User: How does this nanobody sit on its target, a bacterial NADH dehydrogenase?

Starting design: QVQLQESGGGLVQAGGSLRLSCKASGIISRINLATWYRQAPGKERELVALIDIRGRTDTVDSVKGRFTISRDNVQNTVYLEMNNLKPEDTAVYYCNATISRRYPQYWGQGTQVTVSS

Target: MAKNIVRVCCGMTCGITGSRKIMSKLEESMGLKAGEQNEENDLGFCGCTGYCHMAPNVVINDNEIHHVNPDTVTKDVEEEKKKPAGSEKPPEATAEEIMNLDFLGDL

This is the structural model for those sequences.
């Protein structure tokens, strides 16, 4: 299993074109295609995380970064990998709120 | 275990239509995100279309207006309806699904679509 799980969020707010630009930068930097993994990274897309108003979003392990820019995403992801898991939970969303909005995702 | 099985590929004349299916089995929850990719010989795999758990969809520009992605949450099946097919659509088509937003993705084995001119 790869050390890091990296997901680019897709959906109506981000649009497939915007998410593909983000993914393309990550593919290039990691030497992977979406859906592949190596020892360091498992790279792919994911569904909306409930934070579409902060799009584009990228999930790294248990953390999420917002307003991602294709020109800086590689650096932002590497910096995020250094942070403790769970510290990046959105302040407006609780576990209960996420579960109540789970029509956007699975449990 | 979660398994994905594509079907519906085949040989078709240019201008024709095919409907691909991707059936997920071994899951108890709905697919979080389903995507279709394709890979032509000698080319990199490329994203074609996606559908999220709410049924919101998007497609790449090269197939917009010709391909439609849909899902049946009761049967855990995702469809790709391909119309007005062109020779450049010839590829192996793969479905990919996530059951959880931050956990492993699942791939099908692929189904060949060949469009003759």
């Amino acid at each position: 299993m790869a050390k890091n799980i990296v997901r680019v969020c897709c959906g109506m707010t981000c649009g497939i074109t915007g998410s593909r630009k983000i993914m393309s930068k990550l593919e290039e930097s990691m030497g992977l295609k979406a859906g592949e993994q190596n020892e360091e990274n498992d790279l792919g897309f994911c569904g909306c995380t409930g934070y579409c108003h902060m799009a584009p979003n990228v999930v790294i392990n248990d953390n999420e970064i917002h307003h991602v820019n294709p020109d800086t995403v590689t650096k932002d992801v590497e910096e995020e990998k250094k942070k403790p898991a769970g510290s990046e939970k959105p302040p407006e969303a609780t576990a209960e709120e996420i579960m109540n909005l789970d029509f956007l995702g699975d449990l | 275990q979660v398994q994905l099985q594509e079907s519906g590929g085949g040989l078709v004349q240019a201008g024709g239509s095919l409907r691909l299916s991707c059936k997920a089995s071994g899951i108890i929850s709905r697919i979080n995100l389903a995507t279709w990719y394709r890979q032509a010989p000698g080319k990199e795999r490329e994203l074609v279309a996606l559908i999220d758990i709410r049924g919101r969809t998007d497609t790449v520009d090269s197939v917009k207006g010709r391909f439609t992605i849909s899902r049946d949450n009761v049967q855990n099946t995702v469809y790709l309806e391909m119309n007005n097919l062109k020779p450049e659509d010839t590829a192996v088509y793969y479905c990919n699904a996530t059951i959880s937003r931050r956990y492993p993705q699942y791939w099908g084995q692929g189904t060949q679509v060949t469009v003759s001119s």

Expert: All structures and binding effects here are computed predictions, not measurements. Numbering runs sequentially along each chain. The binder's Leu33 (CDR1), Leu47 (framework) and Leu50 (CDR2) cover a largely hydrophobic target patch of Cys10, Ile16, Phe45 and Cys46. CDR3 runs alongside the target's Arg7, and the binder's Glu44 pairs with the target's Lys33.

User: A variant changes Leu33 to Gly, Arg56 to Gly, Thr59 to Glu and Arg102 to Lys. On the target, Leu33 touches Phe45 and Cys46, Arg56 meets Met12, Thr59 grazes Ile16, and Arg102 contacts Val59 and Asp62. Does this undermine binding?

Expert: Yes, predicted binding weakens, and no reliable pose emerges. The glycines may remove useful packing. The starting design stays.

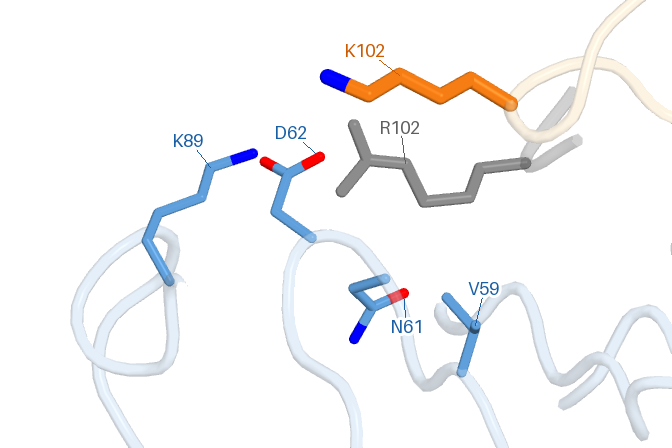
Arg102 to Lys, overlaid on the earlier pose near the target's Asp62 and Lys89, with the old side chain gray, the new orange and target residues blue. Only one of the repeated predictions is pictured each time, with dashes for its possible hydrogen bonds; the text follows the consensus of the predictions, so the two can differ.

User: Should I expect a boost from Leu50 to Glu, Ile53 to Glu, Arg54 to Gly and Tyr103 to His? Leu50 covers the target's Cys10 and Ile16, Tyr103 bonds backbone-to-backbone with its Arg7, and the others lack steady contacts.

Expert: No, expect a decline, with the placement uncertain. Burying glutamate against hydrophobic residues is one plausible cost.

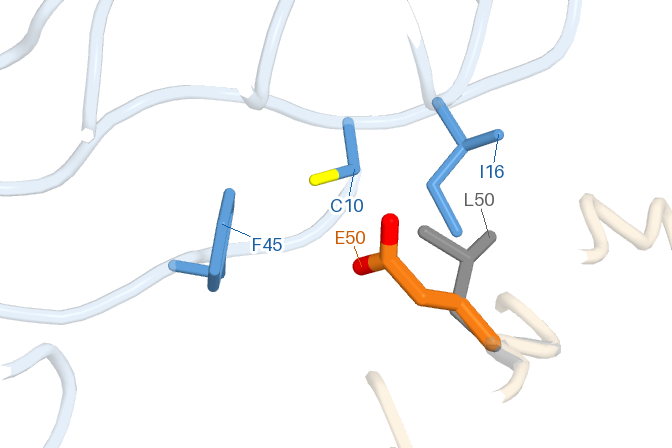
Leu50 to Glu, overlaid on the earlier pose by the target's Cys10 and Ile16.

User: Should I prioritize Arg54 to Tyr, Arg56 to Asn, Ser100 to Tyr and Arg102 to Lys? Arg54 and Ser100 have no steady partners. Arg56 meets the target's Met12, and Arg102 touches its Val59 and Asp62, near the like-charged Lys89.

Expert: Yes, predicted binding rises, and all four carry forward as the best design so far. In a shifted pose, Tyr54 rests on the target's Cys48, Tyr100 grazes it, Asn56 retains Met12, and Lys102 forms a salt bridge with Asp62. The binder's Asn32 also gains a bond to Cys48's backbone. Added packing and better charge pairing may both help.

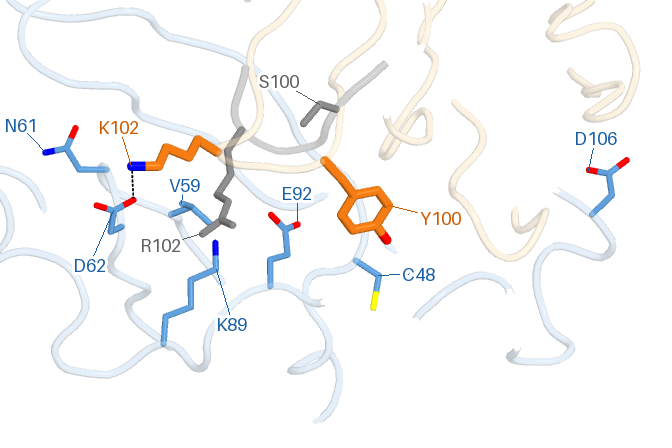
Arg102 to Lys and Ser100 to Tyr, with the target's Cys48 and Asp62.

User: Do Ser29 to Gly and Tyr103 to Thr undermine that design? Ser29 has no steady contact, while Tyr103 now lies against the target's Arg7, Cys46, Thr49 and Val59.

Expert: Yes, severely, by prediction. Thr103 keeps only the backbone bond to Arg7, and the binder shifts, losing Asn32's bond to the target's Cys48. Threonine is probably too small to replace the ring.

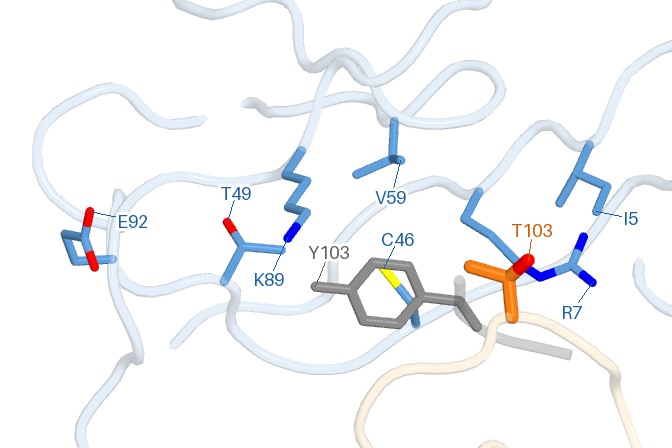
Tyr103 to Thr beside the target's Arg7, Cys46 and Val59.

User: Should I expect a boost from Asn32 to Asp and Leu50 to Gly? Asn32 hydrogen-bonds to the backbone of the target's Gly47 and Cys48, and Leu50 covers its Cys10 and Ile16.

Expert: No, expect a steep decline, without a dependable pose. Aspartate lacks asparagine's hydrogen-bond donor and glycine leaves a hollow, so either could be responsible.

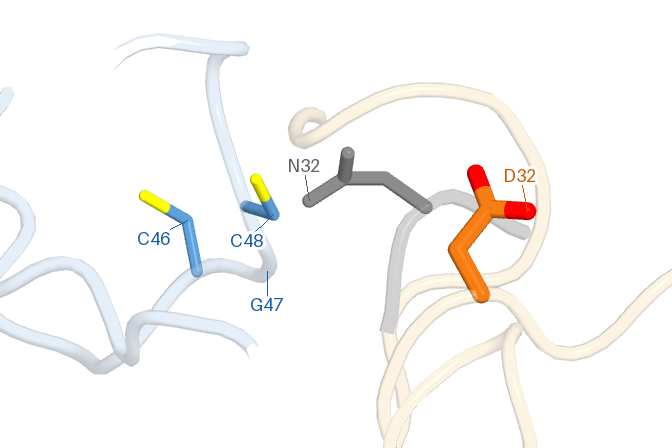
Asn32 to Asp near the target's Gly47 and Cys48.

User: Should I prioritize Leu50 to Ile and Tyr103 to Asp, at the target's Cys10–Ile16 patch and its Arg7–Cys46 surface respectively?

Expert: No, predicted binding falls. Ile50 keeps both partners, but Asp103 retains only the backbone bond. The binder's Arg101 finds new contacts as the pose shifts, including a salt bridge to the target's Glu64, while Asn32 loses some. The missing ring seems the likelier cause.

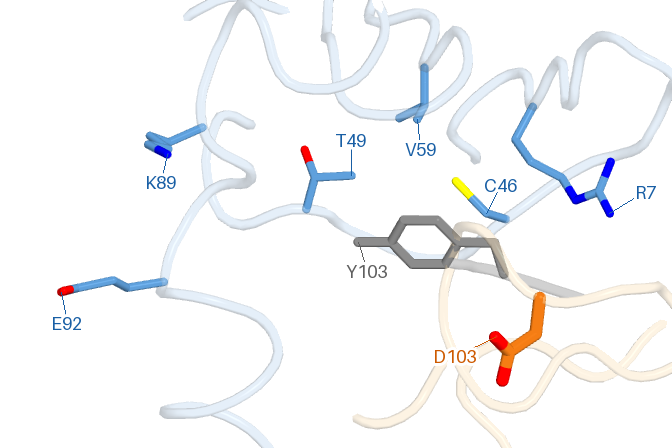
Tyr103 to Asp beside the target's Arg7 and Cys46.

User: Do Arg30 to Glu and Leu50 to His undermine binding? Arg30, in CDR1, brushes the target's Met99, and Leu50 covers Cys10 and Ile16.

Expert: Yes, predicted binding drops sharply and no pose is convincing. A polar ring may fit that patch poorly, though the charge reversal could also matter.

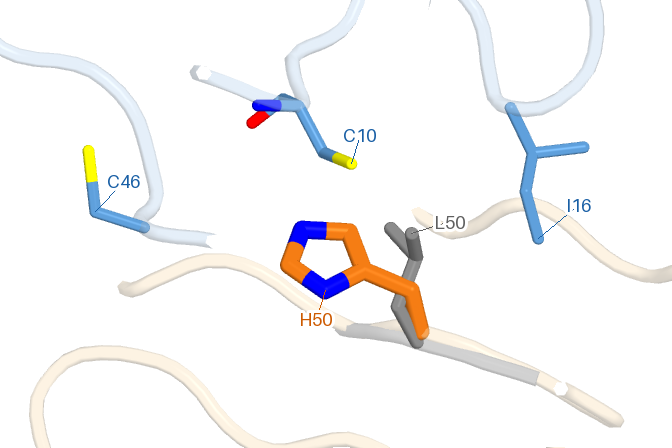
Leu50 to His, overlaid on the earlier pose by the target's Cys10 and Ile16.

User: Should I expect a boost from Ile53 to Ser and Pro104 to Leu? Ile53, in CDR2, has no steady partner, and Pro104, in CDR3, grazes the target's Arg7.

Expert: Yes, a large boost is predicted, and both join the best design so far. Ser53 only brushes the target's Thr94, and Leu104 its Ile5 and Arg7, which hardly explains the gain. The pose shifts, so perhaps the loops settle better without the proline or the exposed isoleucine.

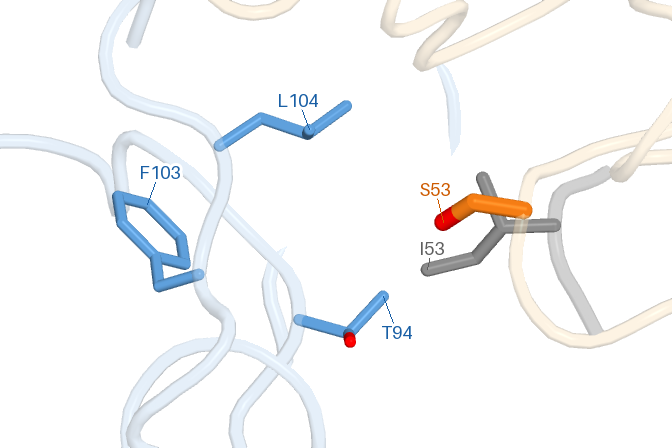
Ile53 to Ser near the target's Thr94 and Phe103.

User: Should I prioritize Arg30 to Ser, Leu50 to Glu, Tyr100 to Gly and Tyr103 to Lys? On the target, Arg30 now pairs with Glu97, Leu50 still covers Cys10 and Ile16, Tyr100 lies on Glu92 and Ala93, and Tyr103 contacts Arg7, Cys46, Pro90 and Pro91.

Expert: No, predicted binding falls steeply, leaving no trustworthy pose. Losing a salt bridge and three packing side chains together is probably too much.

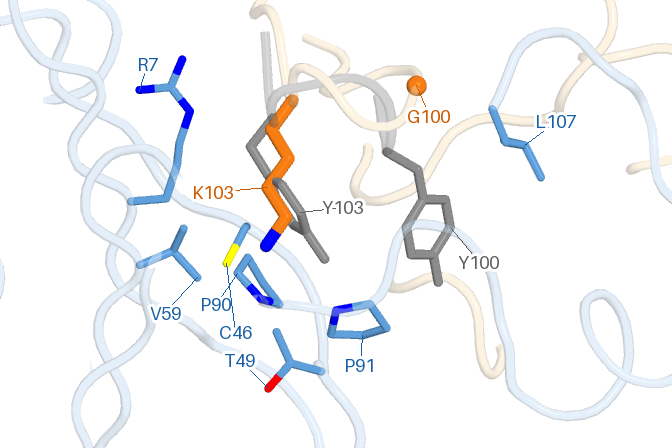
Tyr103 to Lys and Tyr100 to Gly, overlaid on the earlier pose near the target's Arg7 and Pro90.

User: Do Ile27 to Asn, Thr98 to Phe, Arg101 to Lys and Lys102 to Trp undermine binding? On the target, Ile27 and Arg101 skim Asp106, Thr98 touches Cys46 and bonds to Phe45's backbone, and Lys102 pairs with Asp62.

Expert: Yes, the predicted loss is large and the placement unresolved. Phenylalanine cannot supply threonine's hydroxyl, nor tryptophan lysine's charge, and both may crowd the interface.

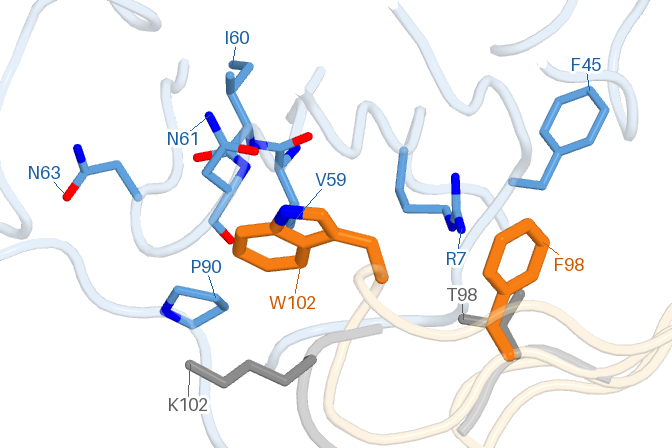
Lys102 to Trp and Thr98 to Phe, overlaid on the earlier pose near the target's Phe45 and Val59.

User: Should I expect a boost from Arg30 to Glu, Leu50 to Glu, Tyr100 to Asn and Tyr103 to Phe? These positions meet the target's Glu97, Ile16, Glu92 and Pro90 respectively.

Expert: No, expect a sharp decline, with no settled pose. Glu30 could repel Glu97, and Glu50 would put charge on the hydrophobic patch. This says little about Phe103 alone.

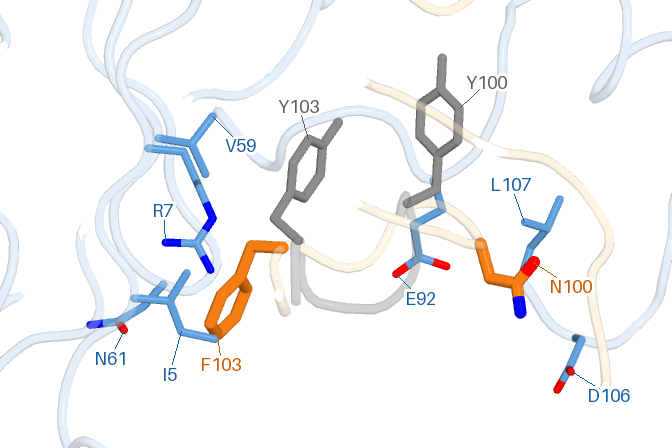
Tyr103 to Phe and Tyr100 to Asn, overlaid on the earlier pose near the target's Arg7 and Glu92.

User: Should I prioritize Tyr103 to Ser and Leu104 to Ile? Tyr103 rests on the target's Cys46 and Pro90, and Leu104 skims its Ile5 and Arg7.

Expert: No, predicted binding is much weaker. Ser103 keeps the backbone bond to Arg7 and touches Ile5, but loses Cys46 and Pro90, while Ile104 only grazes Arg7. The binder's Thr98 also loses its bond to the target's Phe45. The ring may help hold CDR3 in position.

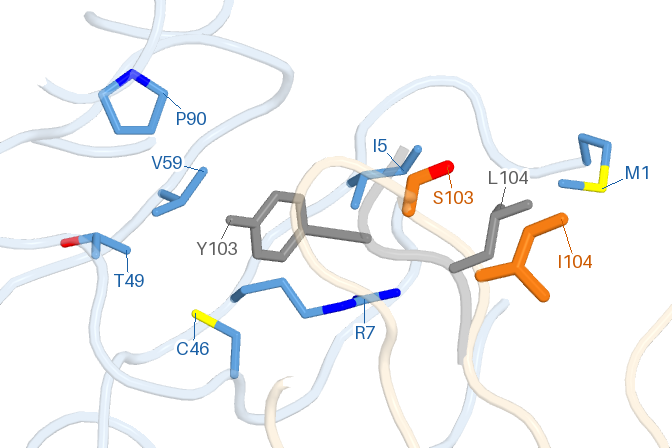
Tyr103 to Ser and Leu104 to Ile near the target's Ile5 and Arg7.

User: Do Leu33 to Met, Asp58 to Gly, Tyr100 to His and Tyr103 to Phe undermine binding? On the target, Leu33 fits against Cys10, Phe45, Cys46 and Gly47, Asp58 bonds to Ile16's backbone, and the tyrosines contact Glu92 and Pro90, among others.

Expert: Yes, heavily in the prediction, and no clear pose remains. Removing Asp58's side chain and Tyr103's hydroxyl may cost hydrogen bonds.

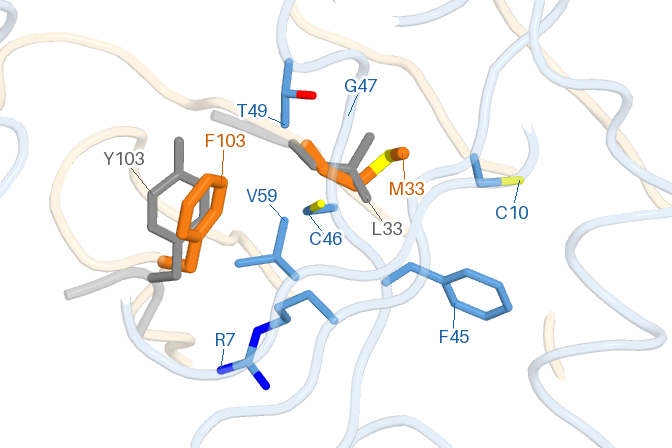
Tyr103 to Phe and Leu33 to Met near the target's Arg7 and Phe45.

User: Should I expect a boost from Leu33 to Pro and Tyr103 to Trp, which flank the target's Cys46?

Expert: No, expect a large decline. Trp103 spreads over the target's Ile5, Arg7, Cys46, Val59 and Pro90, but loses the bond to Pro91. Pro33 keeps its partners except Gly47, to which the binder's Asn32 also stops bonding. Proline may distort CDR1, or the larger ring may displace the binder.

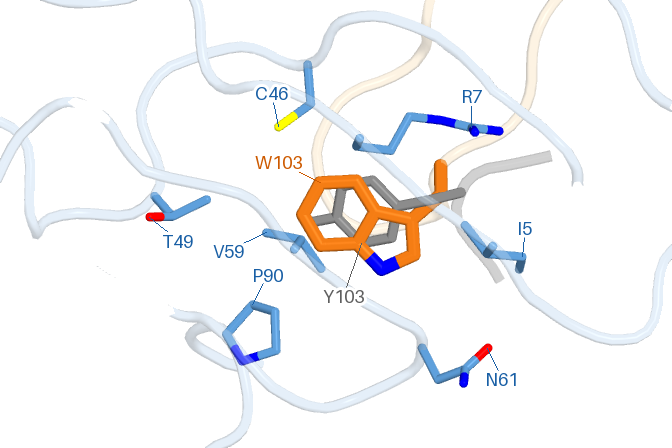
Tyr103 to Trp among the target's Ile5, Arg7 and Pro90.

User: Should I prioritize Leu33 to Arg and Leu104 to Val? Leu33 nestles by the target's Phe45, and Leu104 lightly touches its Ile5 and Arg7.

Expert: No, predicted binding plunges, with no credible placement. A long, charged arginine probably cannot fit leucine's hydrophobic niche.

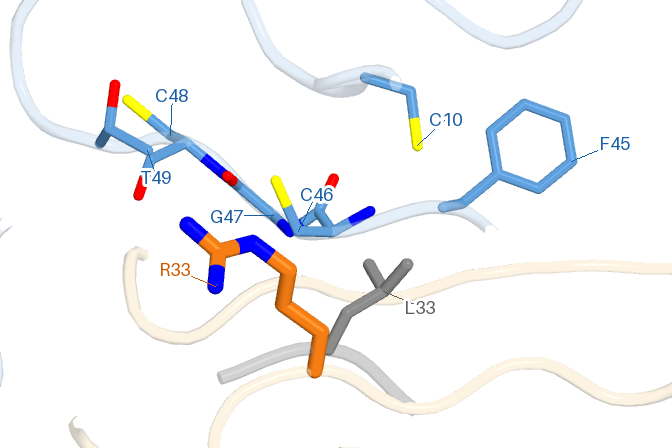
Leu33 to Arg, overlaid on the earlier pose by the target's Cys10 and Phe45.

User: Do Arg30 to Ser and Leu33 to Asn undermine binding? Arg30 pairs with the target's Glu97, and Leu33 fills that same niche.

Expert: Yes, a major loss is predicted, and the pose is uncertain. Serine cannot form the salt bridge, and asparagine is probably too polar for the niche.

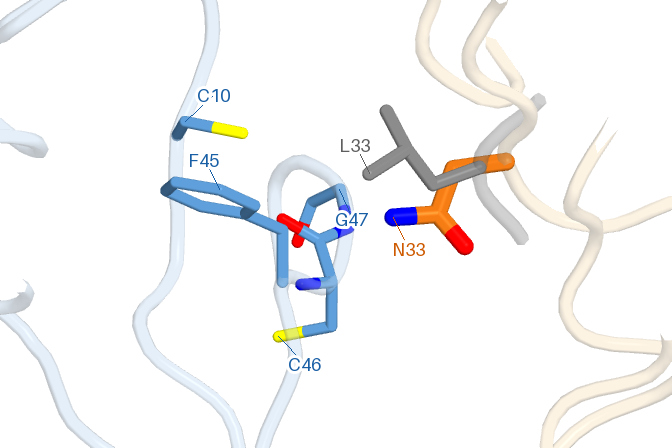
Leu33 to Asn, overlaid on the earlier pose by the target's Phe45 and Cys46.

User: Which design is best overall?

Expert: The one carrying Ser53, Tyr54, Asn56, Tyr100, Lys102 and Leu104. It is predicted to bind far better than the start, with moderate confidence in its interface.

Final design: QVQLQESGGGLVQAGGSLRLSCKASGIISRINLATWYRQAPGKERELVALIDSYGNTDTVDSVKGRFTISRDNVQNTVYLEMNNLKPEDTAVYYCNATIYRKYLQYWGQGTQVTVSS

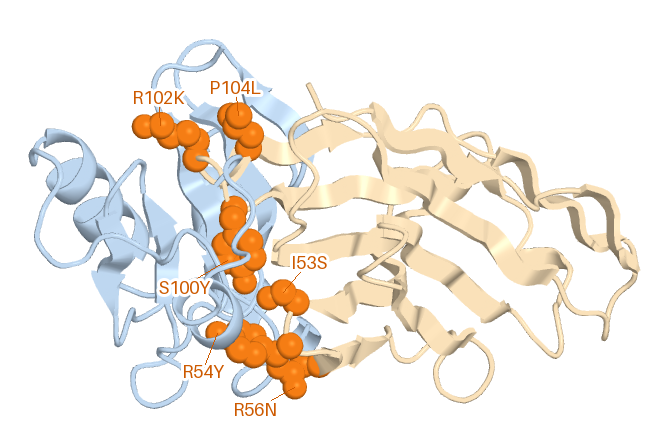
The final complex, target pale blue and binder pale orange, with side chains differing from the start as orange spheres.

User: What does this target want from a binder?

Expert: The predictions favor leucines at binder positions 33, 47 and 50 over the target's Cys10, Ile16 and Phe45, and Tyr103 against its Cys46 and Pro90. Around these, the binder's Asn32, Asp58, Thr98, Gln105 and Trp107 hydrogen-bond to target backbone, and Tyr54 and Tyr100 add packing. Salt bridges join the binder's Arg30, Glu44 and Lys102 to the target's Glu97, Lys33 and Asp62 respectively.

The favored design also has Ser53 and Leu104 at the rim, although changes always come in groups, so individual effects remain inferences. The predictions argue against charged, polar or tiny side chains at binder positions 33 and 50, against losing the positive charge at 30, and against replacing Tyr103, even with a larger ring.